# Changing a nanobody against a Bacillaceae DUF1659 domain-containing protein

Target sequence: MENVQKINSQLQLLFVTGIDEHGEEVISRRSYNNVKPEAEDDAVIAVAQVLSQLRQDPLYEALRNDQSLLLDNE

Starting nanobody, numbered sequentially rather than by an antibody scheme: QVQLQESGGGLVQAGGSLRLSCAASGNIFSGNLVGWYRQAPGKERELVAGITRFDGPFYADSVKGRFTISRDNAKNTVYLQMNSLKPEDTAVYYCAVTVGRGRFSVSEADYWGQGTQVTVSS

Folding the sequences together gives this model.
Amino acid sequence: MENVQKINSQLQLLFVTGIDEHGEEVISRRSYNNVKPEAEDDAVIAVAQVLSQLRQDPLYEALRNDQSLLLDNE
Amino acid sequence: QVQLQESGGGLVQAGGSLRLSCAASGNIFSGNLVGWYRQAPGKERELVAGITRFDGPFYADSVKGRFTISRDNAKNTVYLQMNSLKPEDTAVYYCAVTVGRGRFSVSEADYWGQGTQVTVSS
Repeated sequence: MENVQKINSQLQLLFVTGIDEHGEEVISRRSYNNVKPEAEDDAVIAVAQVLSQLRQDPLYEALRNDQSLLLDNE
Repeated sequence: QVQLQESGGGLVQAGGSLRLSCAASGNIFSGNLVGWYRQAPGKERELVAGITRFDGPFYADSVKGRFTISRDNAKNTVYLQMNSLKPEDTAVYYCAVTVGRGRFSVSEADYWGQGTQVTVSS
């Protein structure tokens, strides 16, 4: 019985679309909100790589944001 | 301590080509952000080409189609092939690595080379 339960997981893919007039990279973000909370990181990474191959802009970064419920077990 | 060393700069006439190399003293390129930056006299250092940790290259509009960045992780070396050079490409060129989570920015780069001068005459 755990005092912490993962209840939400989001995958964010960040792509580089160019370099601006100040010489800094331009980032575009795509978010996927309904990742199964219990999905293993390796599986999520594999999906991210496949999704990134469908785009012309290079993948810059892949992030996973998790939300957990803190429980007071009695 | 990781050290980066650029080479391949020099004097070339407009329309010519140069290939820059950035050799690392350790395995620093794999999984990290690597960029080529340049600084002309009196100007800010600017990113001209980068390669993401997923080996995705990208370029500034001013060099797109003329410059090609590549990475050879087995040799701990990153390259910048510069074709169709113009006088406005004259600058000191630096390679830099951002380790871990970060951006291709001068302030966030963790390791810098000493720079190599590229001079393009008209």

All structures and changes in binding were computed, not measured.

## Round 1: Y59K/R101D/G102Y

For Y59K/R101D/G102Y, predicted binding was lower than for the starting design. In the binder's CDR3, R101 had formed a salt bridge with target E61 and packed against target L63, while G102 made a backbone hydrogen bond to target Y60. Binder Y59, in CDR2, only grazed target I19. The variant had no reliable pose, but aspartate could have repelled E61, and tyrosine could have crowded the backbone contact.

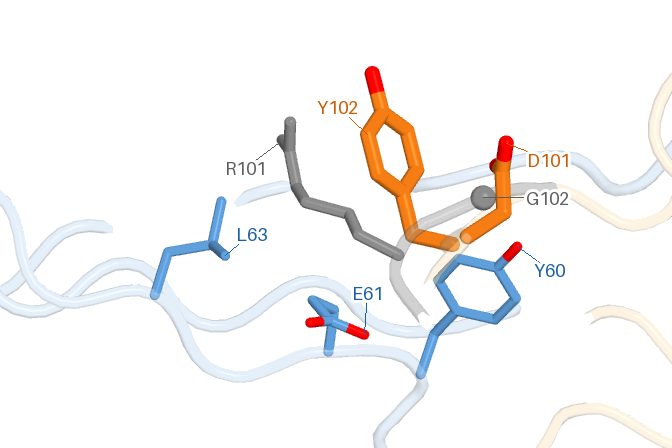
G102Y and R101D are shown near target Y60, E61 and L63, with old side chains in gray, new ones in orange and target residues in blue. Only one of the repeated predictions is pictured each time, with dashes for its possible hydrogen bonds; only those that persist from model to model count as bonds in the text.

## Round 2: F58Y

The modelled interface after F58Y was plausibly less stable. Binder F58, in CDR2, had rested against target V16, I19 and E25. Tyrosine adds only a hydroxyl, which may have been hard to accommodate on this partly hydrophobic patch, though no dependable pose emerged to confirm that.

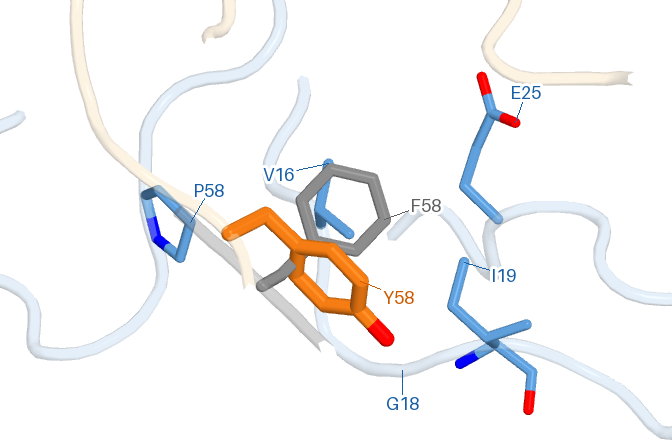
F58Y is shown with target V16, I19 and E25.

## Round 3: F54Y/F58T/R101G

The predicted binding outlook for F54Y/F58T/R101G was likely negative. Binder F54, in CDR2, had lain against target L59, Y60 and E61. Tyrosine preserved that ring, but threonine removed the ring at 58, and glycine removed the charge that paired with target E61. The variant could not be placed confidently, and no single change could be blamed.

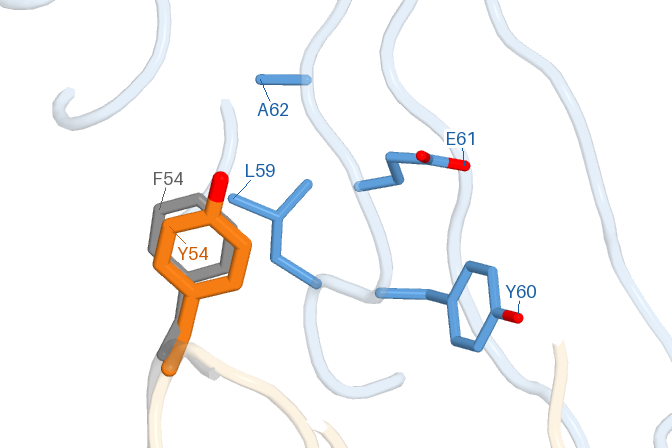
F54Y is shown beside target L59, Y60, E61 and A62.

## Round 4: F58Y/G102W/R103Y

With F58Y/G102W/R103Y, predicted binding went down, and the pose was uncertain. Binder R103, in CDR3, had held target E25 through packing, a salt bridge and a hydrogen bond to its backbone. Tyrosine could not supply the charge, and tryptophan added great bulk at 102. However, F58Y had been unfavorable alone and might have accounted for the decline.

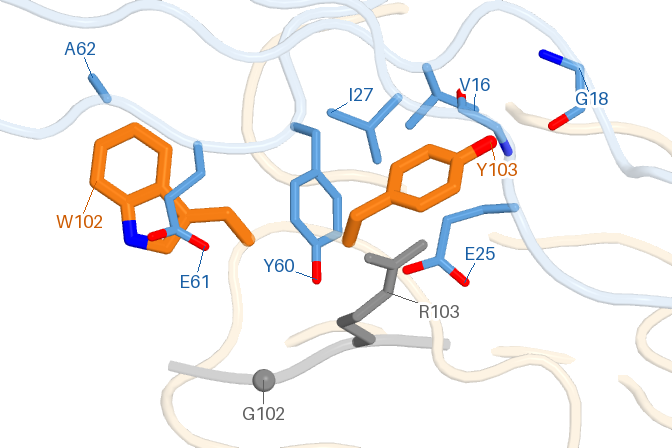
G102W and R103Y are laid onto the earlier design's pose near target E25, I27 and Y60.

## Round 5: F54R

F54R, within the binder's CDR2, disfavored binding in the prediction. Arginine might seem a natural partner for nearby target E61, but no trustworthy pose was found. A flexible, charged chain was probably a poor substitute for a flat ring against target L59 and Y60.

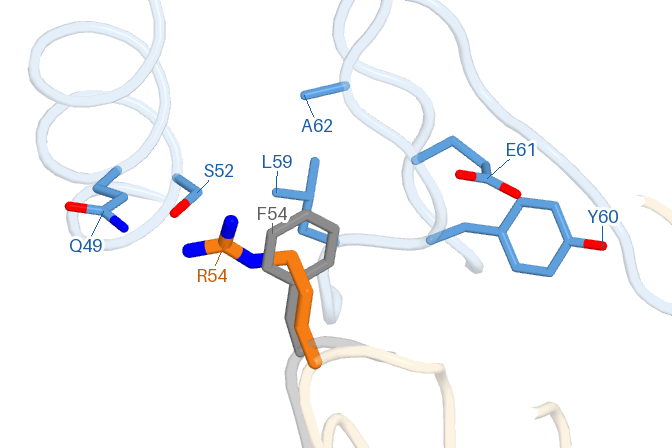
F54R is shown with target L59, Y60 and E61.

## Round 6: T52K/R101E/R103K

For T52K/R101E/R103K, predicted binding was far lower. Binder T52, in CDR2, had hydrogen-bonded to the backbone of target L59 and packed against target L59 and Y60. A long lysine may not have fitted there, while glutamate at 101 risked repelling target E61. R103K at least kept its charge. With no settled pose, these explanations remained inferences.

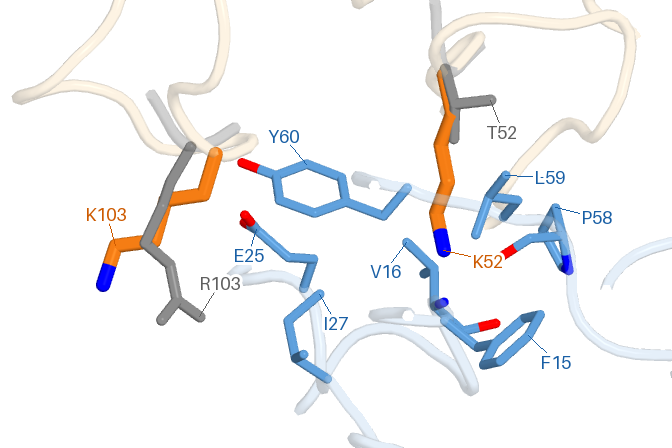
T52K and R103K are overlaid on the earlier design's pose near target E25, L59 and Y60.

## Round 7: F54L/G102L/F104Y

The modelled interface after F54L/G102L/F104Y was plausibly less stable. Binder F104, in CDR3, had packed against target E25 and Y60 and made a backbone hydrogen bond to E25, all of which tyrosine could in principle retain. Losing the ring at 54 or crowding position 102 seemed likelier causes, but the variant gave no clear pose.

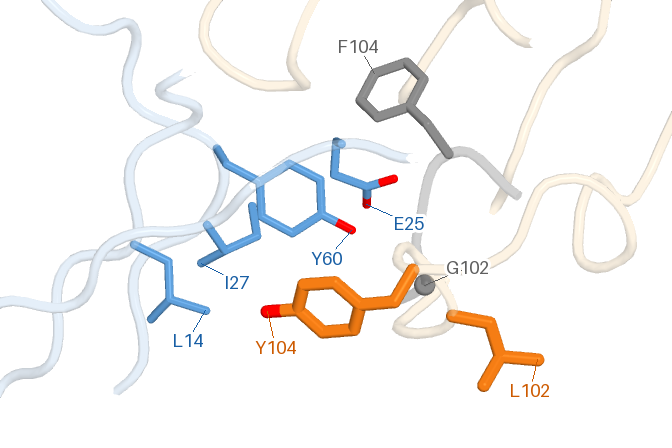
F104Y and G102L are placed on the earlier design's pose near target E25, I27 and Y60.

## Round 8: G31S/L33A/F58L

The computed binding outlook for G31S/L33A/F58L was likely negative. In the binder's CDR1, G31 had made no lasting contact, whereas L33 leaned on target Y60. Smaller side chains at both 33 and 58 may have left the target's nonpolar surfaces less well covered, although the new pose was too uncertain to tell.

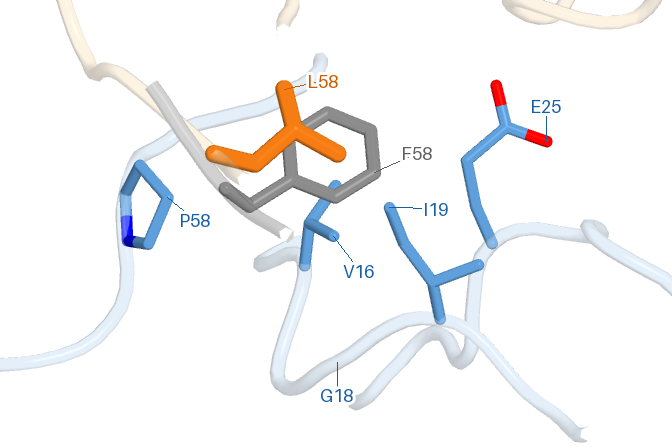
F58L is shown against target V16, I19 and E25.

## Round 9: F54Y/F104Y/S105D

With F54Y/F104Y/S105D, predicted binding stayed about level. Binder Y104 kept the contacts of F104, and Y54 still packed on target L59 and Y60, though no longer on E61. In CDR3, S105 had just brushed target E25, and its replacement put a negative charge close to target E24. That repulsion may have offset a benefit elsewhere. The starting sequence remained the best design so far.

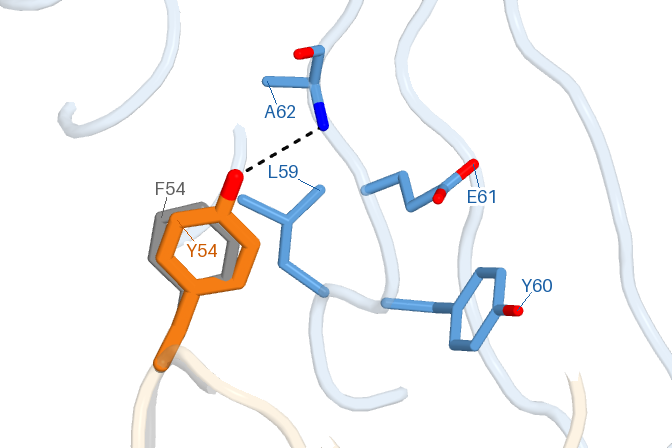
F54Y is shown next to target L59, Y60, E61 and A62.

## Round 10: R53T/Y59I/F104K

R53T/Y59I/F104K strongly disfavored binding in the prediction and left no credible pose. The binder's CDR2 residues R53 and Y59 had made only glancing contact with target Y60 and I19, respectively. Suspicion therefore fell on F104K, which put a charge where a nonpolar side chain had met target E25 and Y60, but that change was not tested alone.

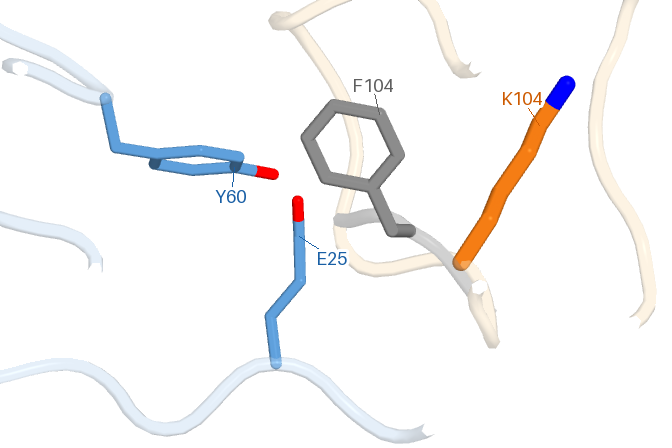
F104K is shown with target E25 and Y60.

## Round 11: T52V/G56W/F58I

For T52V/G56W/F58I, predicted binding was lower. Valine resembles threonine in shape but lacks the hydroxyl that could bond to the backbone of target L59. Tryptophan added bulk to CDR2 where binder G56 had skimmed target P58, and isoleucine replaced the ring over target V16 and I19. Any of these could have mattered, and the pose was unresolved.

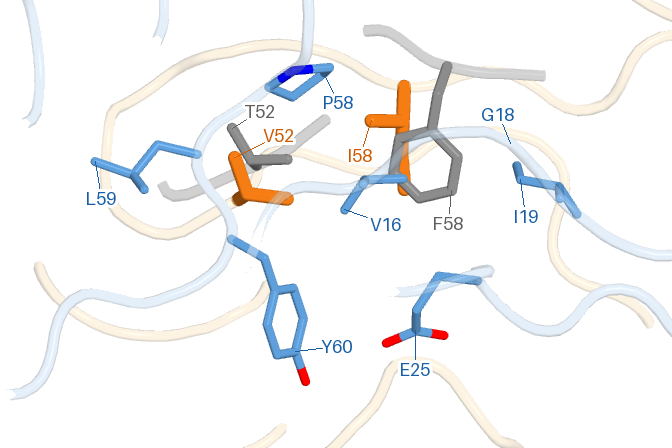
F58I and T52V are shown near target V16, I19, L59 and Y60.

## Round 12: F54Y

The modelled interface after F54Y alone was plausibly more stable. Binder Y54 kept the packing against target L59, Y60 and E61 and added a hydrogen bond to the backbone of target A62. The hydroxyl had apparently found a partner without displacing the ring, which suggested that accompanying changes had masked its value in rounds 3 and 9. F54Y was carried forward.

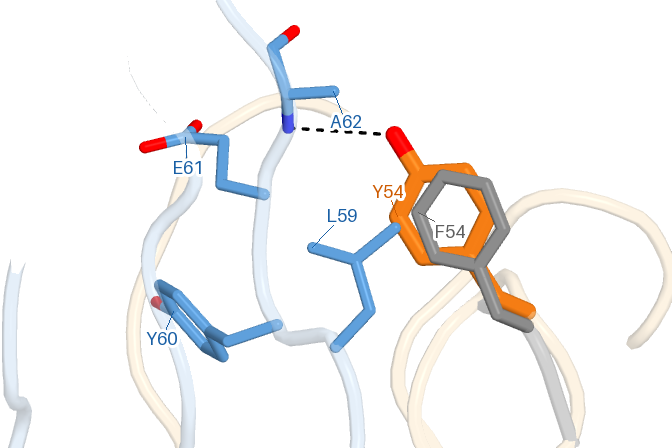
F54Y is shown alongside target L59, Y60, E61 and A62.

## Round 13: L33P/R53I/F104L

Against the F54Y design, the predicted binding outlook for L33P/R53I/F104L was likely positive. Binder P33 still packed on target Y60, and I53 remained marginal. Binder L104 kept the backbone hydrogen bond to target E25 but lost the ring's packing.

Elsewhere, binder F58 gained contact with target Y60, and binder R101 with target L63. Binder Y54 lost its packing on target E61, and binder R103 lost its salt bridge and hydrogen bond to target E25. This mixed picture did not explain the gain. All three changes were kept.

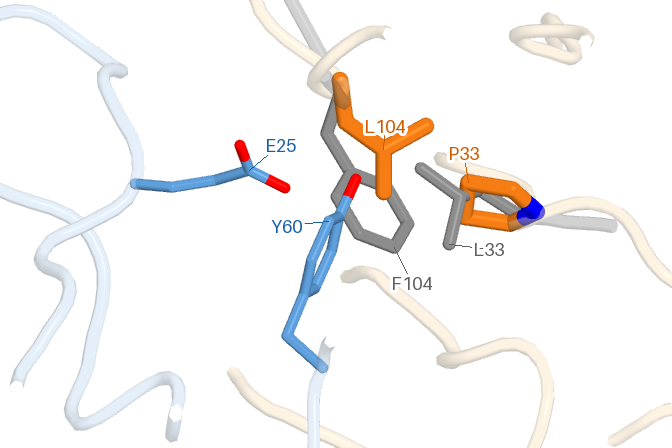
F104L and L33P are shown with target E25 and Y60.

## Round 14: P33H/P57R/R103M

With P33H/P57R/R103M, predicted binding went up. Binder H33 kept the packing on target Y60 and added a hydrogen bond to its backbone, which proline cannot donate. Binder M103 extended the packing on target E25 and Y60 to I27. Since R103 had already lost its salt bridge, a nonpolar chain may have suited that spot better. Binder R57, in CDR2, hardly met target P58, like the proline before it.

Binder Y54 also gained packing on target I45 and E61, and binder L104 a backbone hydrogen bond to target Y60, while binder F58 slipped off Y60. The three changes were carried forward together, with the credit unassigned.

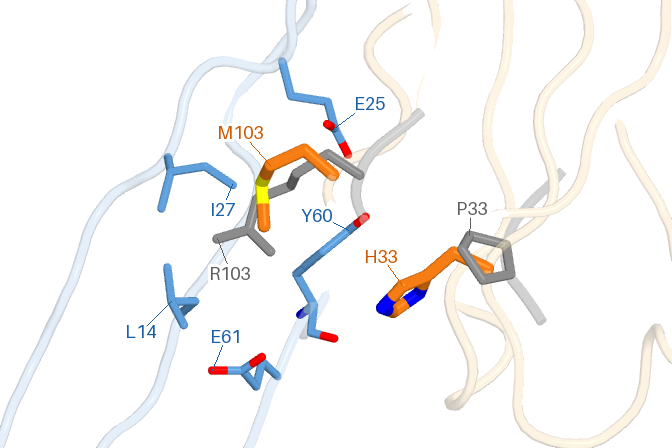
R103M and P33H are shown near target E25, I27 and Y60.

## Round 15: I53R

I53R had a roughly neutral influence on predicted binding. Binder I53 had scarcely reached target Y60, whereas arginine formed a salt bridge with target E61. However, binder R101 lost its own bridge to that glutamate, so one pairing seemed simply to replace the other. The best design so far retained I53.

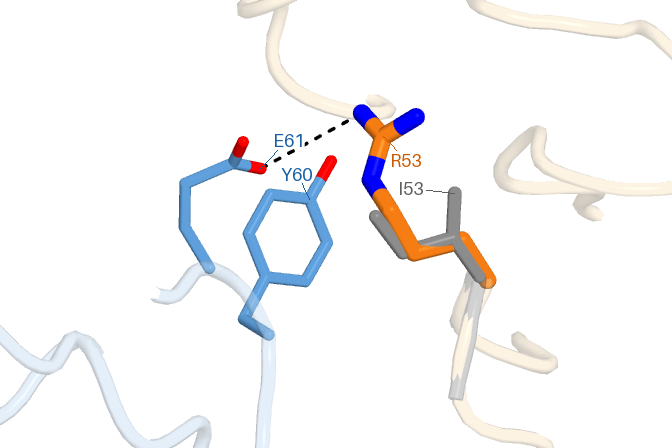
I53R is shown with target Y60 and E61.

## Round 16: H33P/Y54F/L104F

For H33P/Y54F/L104F, predicted binding was far lower. Binder P33 made no steady contact, and F54 lost the hydrogen bond to target A62 and the packing on target I45 and Y60. Binder F104 packed on Y60 but lost the backbone bond to it, and binder M103 also left Y60.

New packing by binder F54 on target A62 and binder R101 on target E61 apparently did not compensate. Each restored residue had served in an earlier best design, so its worth probably depended on its neighbors.

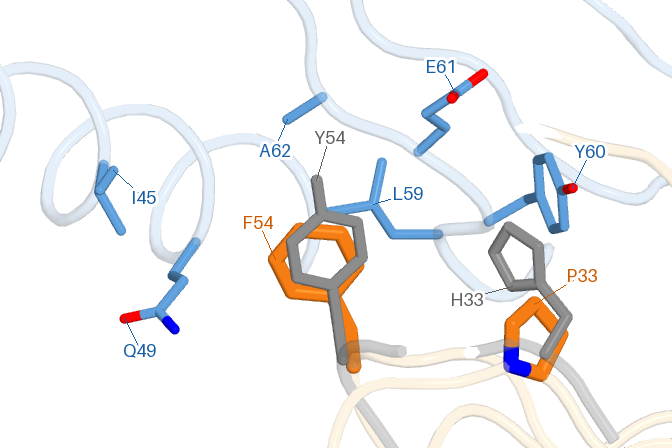
Y54F and H33P are shown near target I45, L59, Y60 and A62.

## Round 17: Y54H/F58L/S105K

The modelled interface after Y54H/F58L/S105K was plausibly much less stable. Binder H54 still touched target L59 and E61 but lost I45, Y60 and the bond to A62, perhaps because histidine is shorter than tyrosine. Binder L58 kept target V16 and I19 but lost E25, and binder H33 lost its hydrogen bond to target Y60.

Binder K105 gained packing on target E24 and a backbone bond to target E25, and binder L104 packed on target Y60. These additions did not rescue the variant.

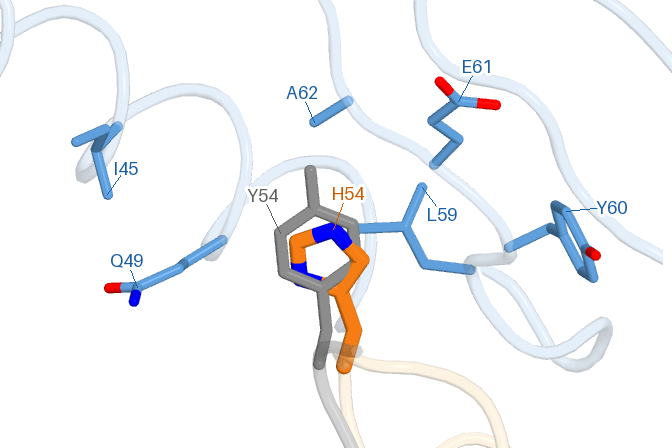
Y54H is shown with target I45, L59, Y60, E61 and A62.

## Round 18: R57P

The predicted binding outlook for R57P was likely negative. Either residue made only slight contact with target P58, so the effect was probably indirect. Binder F58 regained packing on target Y60, while binder H33 lost its hydrogen bond to that residue's backbone. Proline may have constrained CDR2 and shifted the fit, which suggested that P57R had contributed in round 14.

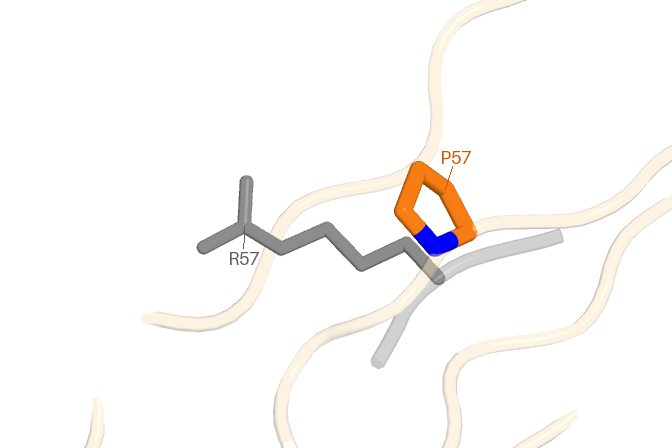
R57P is shown with no target residue close enough to be drawn.

## The final design

The best design overall came from round 14 and carried L33H/R53I/F54Y/P57R/R103M/F104L. It was predicted to bind far better than the start, with moderate confidence in the modelled interface.

Final sequence: QVQLQESGGGLVQAGGSLRLSCAASGNIFSGNHVGWYRQAPGKERELVAGITIYDGRFYADSVKGRFTISRDNAKNTVYLQMNSLKPEDTAVYYCAVTVGRGMLSVSEADYWGQGTQVTVSS

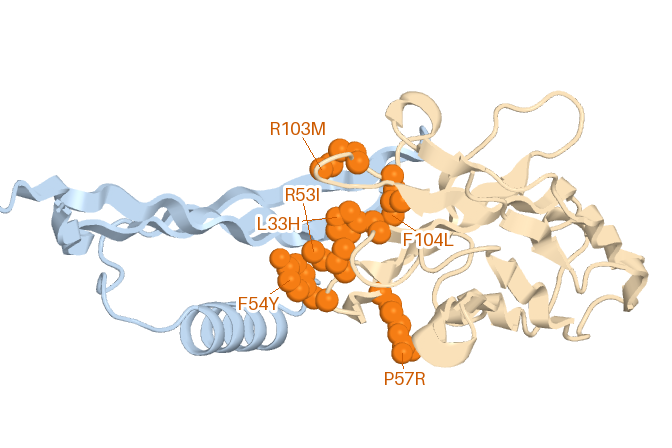
The final complex is shown with the target in pale blue, the binder in pale orange and side chains that differ from the start as orange spheres.

## What this target wants from a binder

The predictions favored packing around target Y60, combined with hydrogen bonds to the backbone from target L59 to A62. Binder Y54 had the clearest support, with a ring for packing and a hydroxyl able to reach A62. Binder T52 and H33 supplied compact polar side chains, while G102 and L104 bonded through their own backbones.

On the patch formed by target V16, I19 and E25, the predictions favored binder F58, supported by framework L47 and A60. In CDR3, they favored a positive charge at 101 for target E61 and nonpolar chains at 103 and 104 near target E25, with no need for a salt bridge to E25. Arginine was preferred to proline at binder 57 despite little direct contact.

Single changes argued against tyrosine at binder 58 and arginine at 54, and a second arginine for target E61 brought no predicted gain. More tentatively, since the evidence came from combined changes, the predictions favored avoiding acidic residues at binder 101, bulk at 102, lysine at 52 or 104, and smaller side chains at 54 or 58.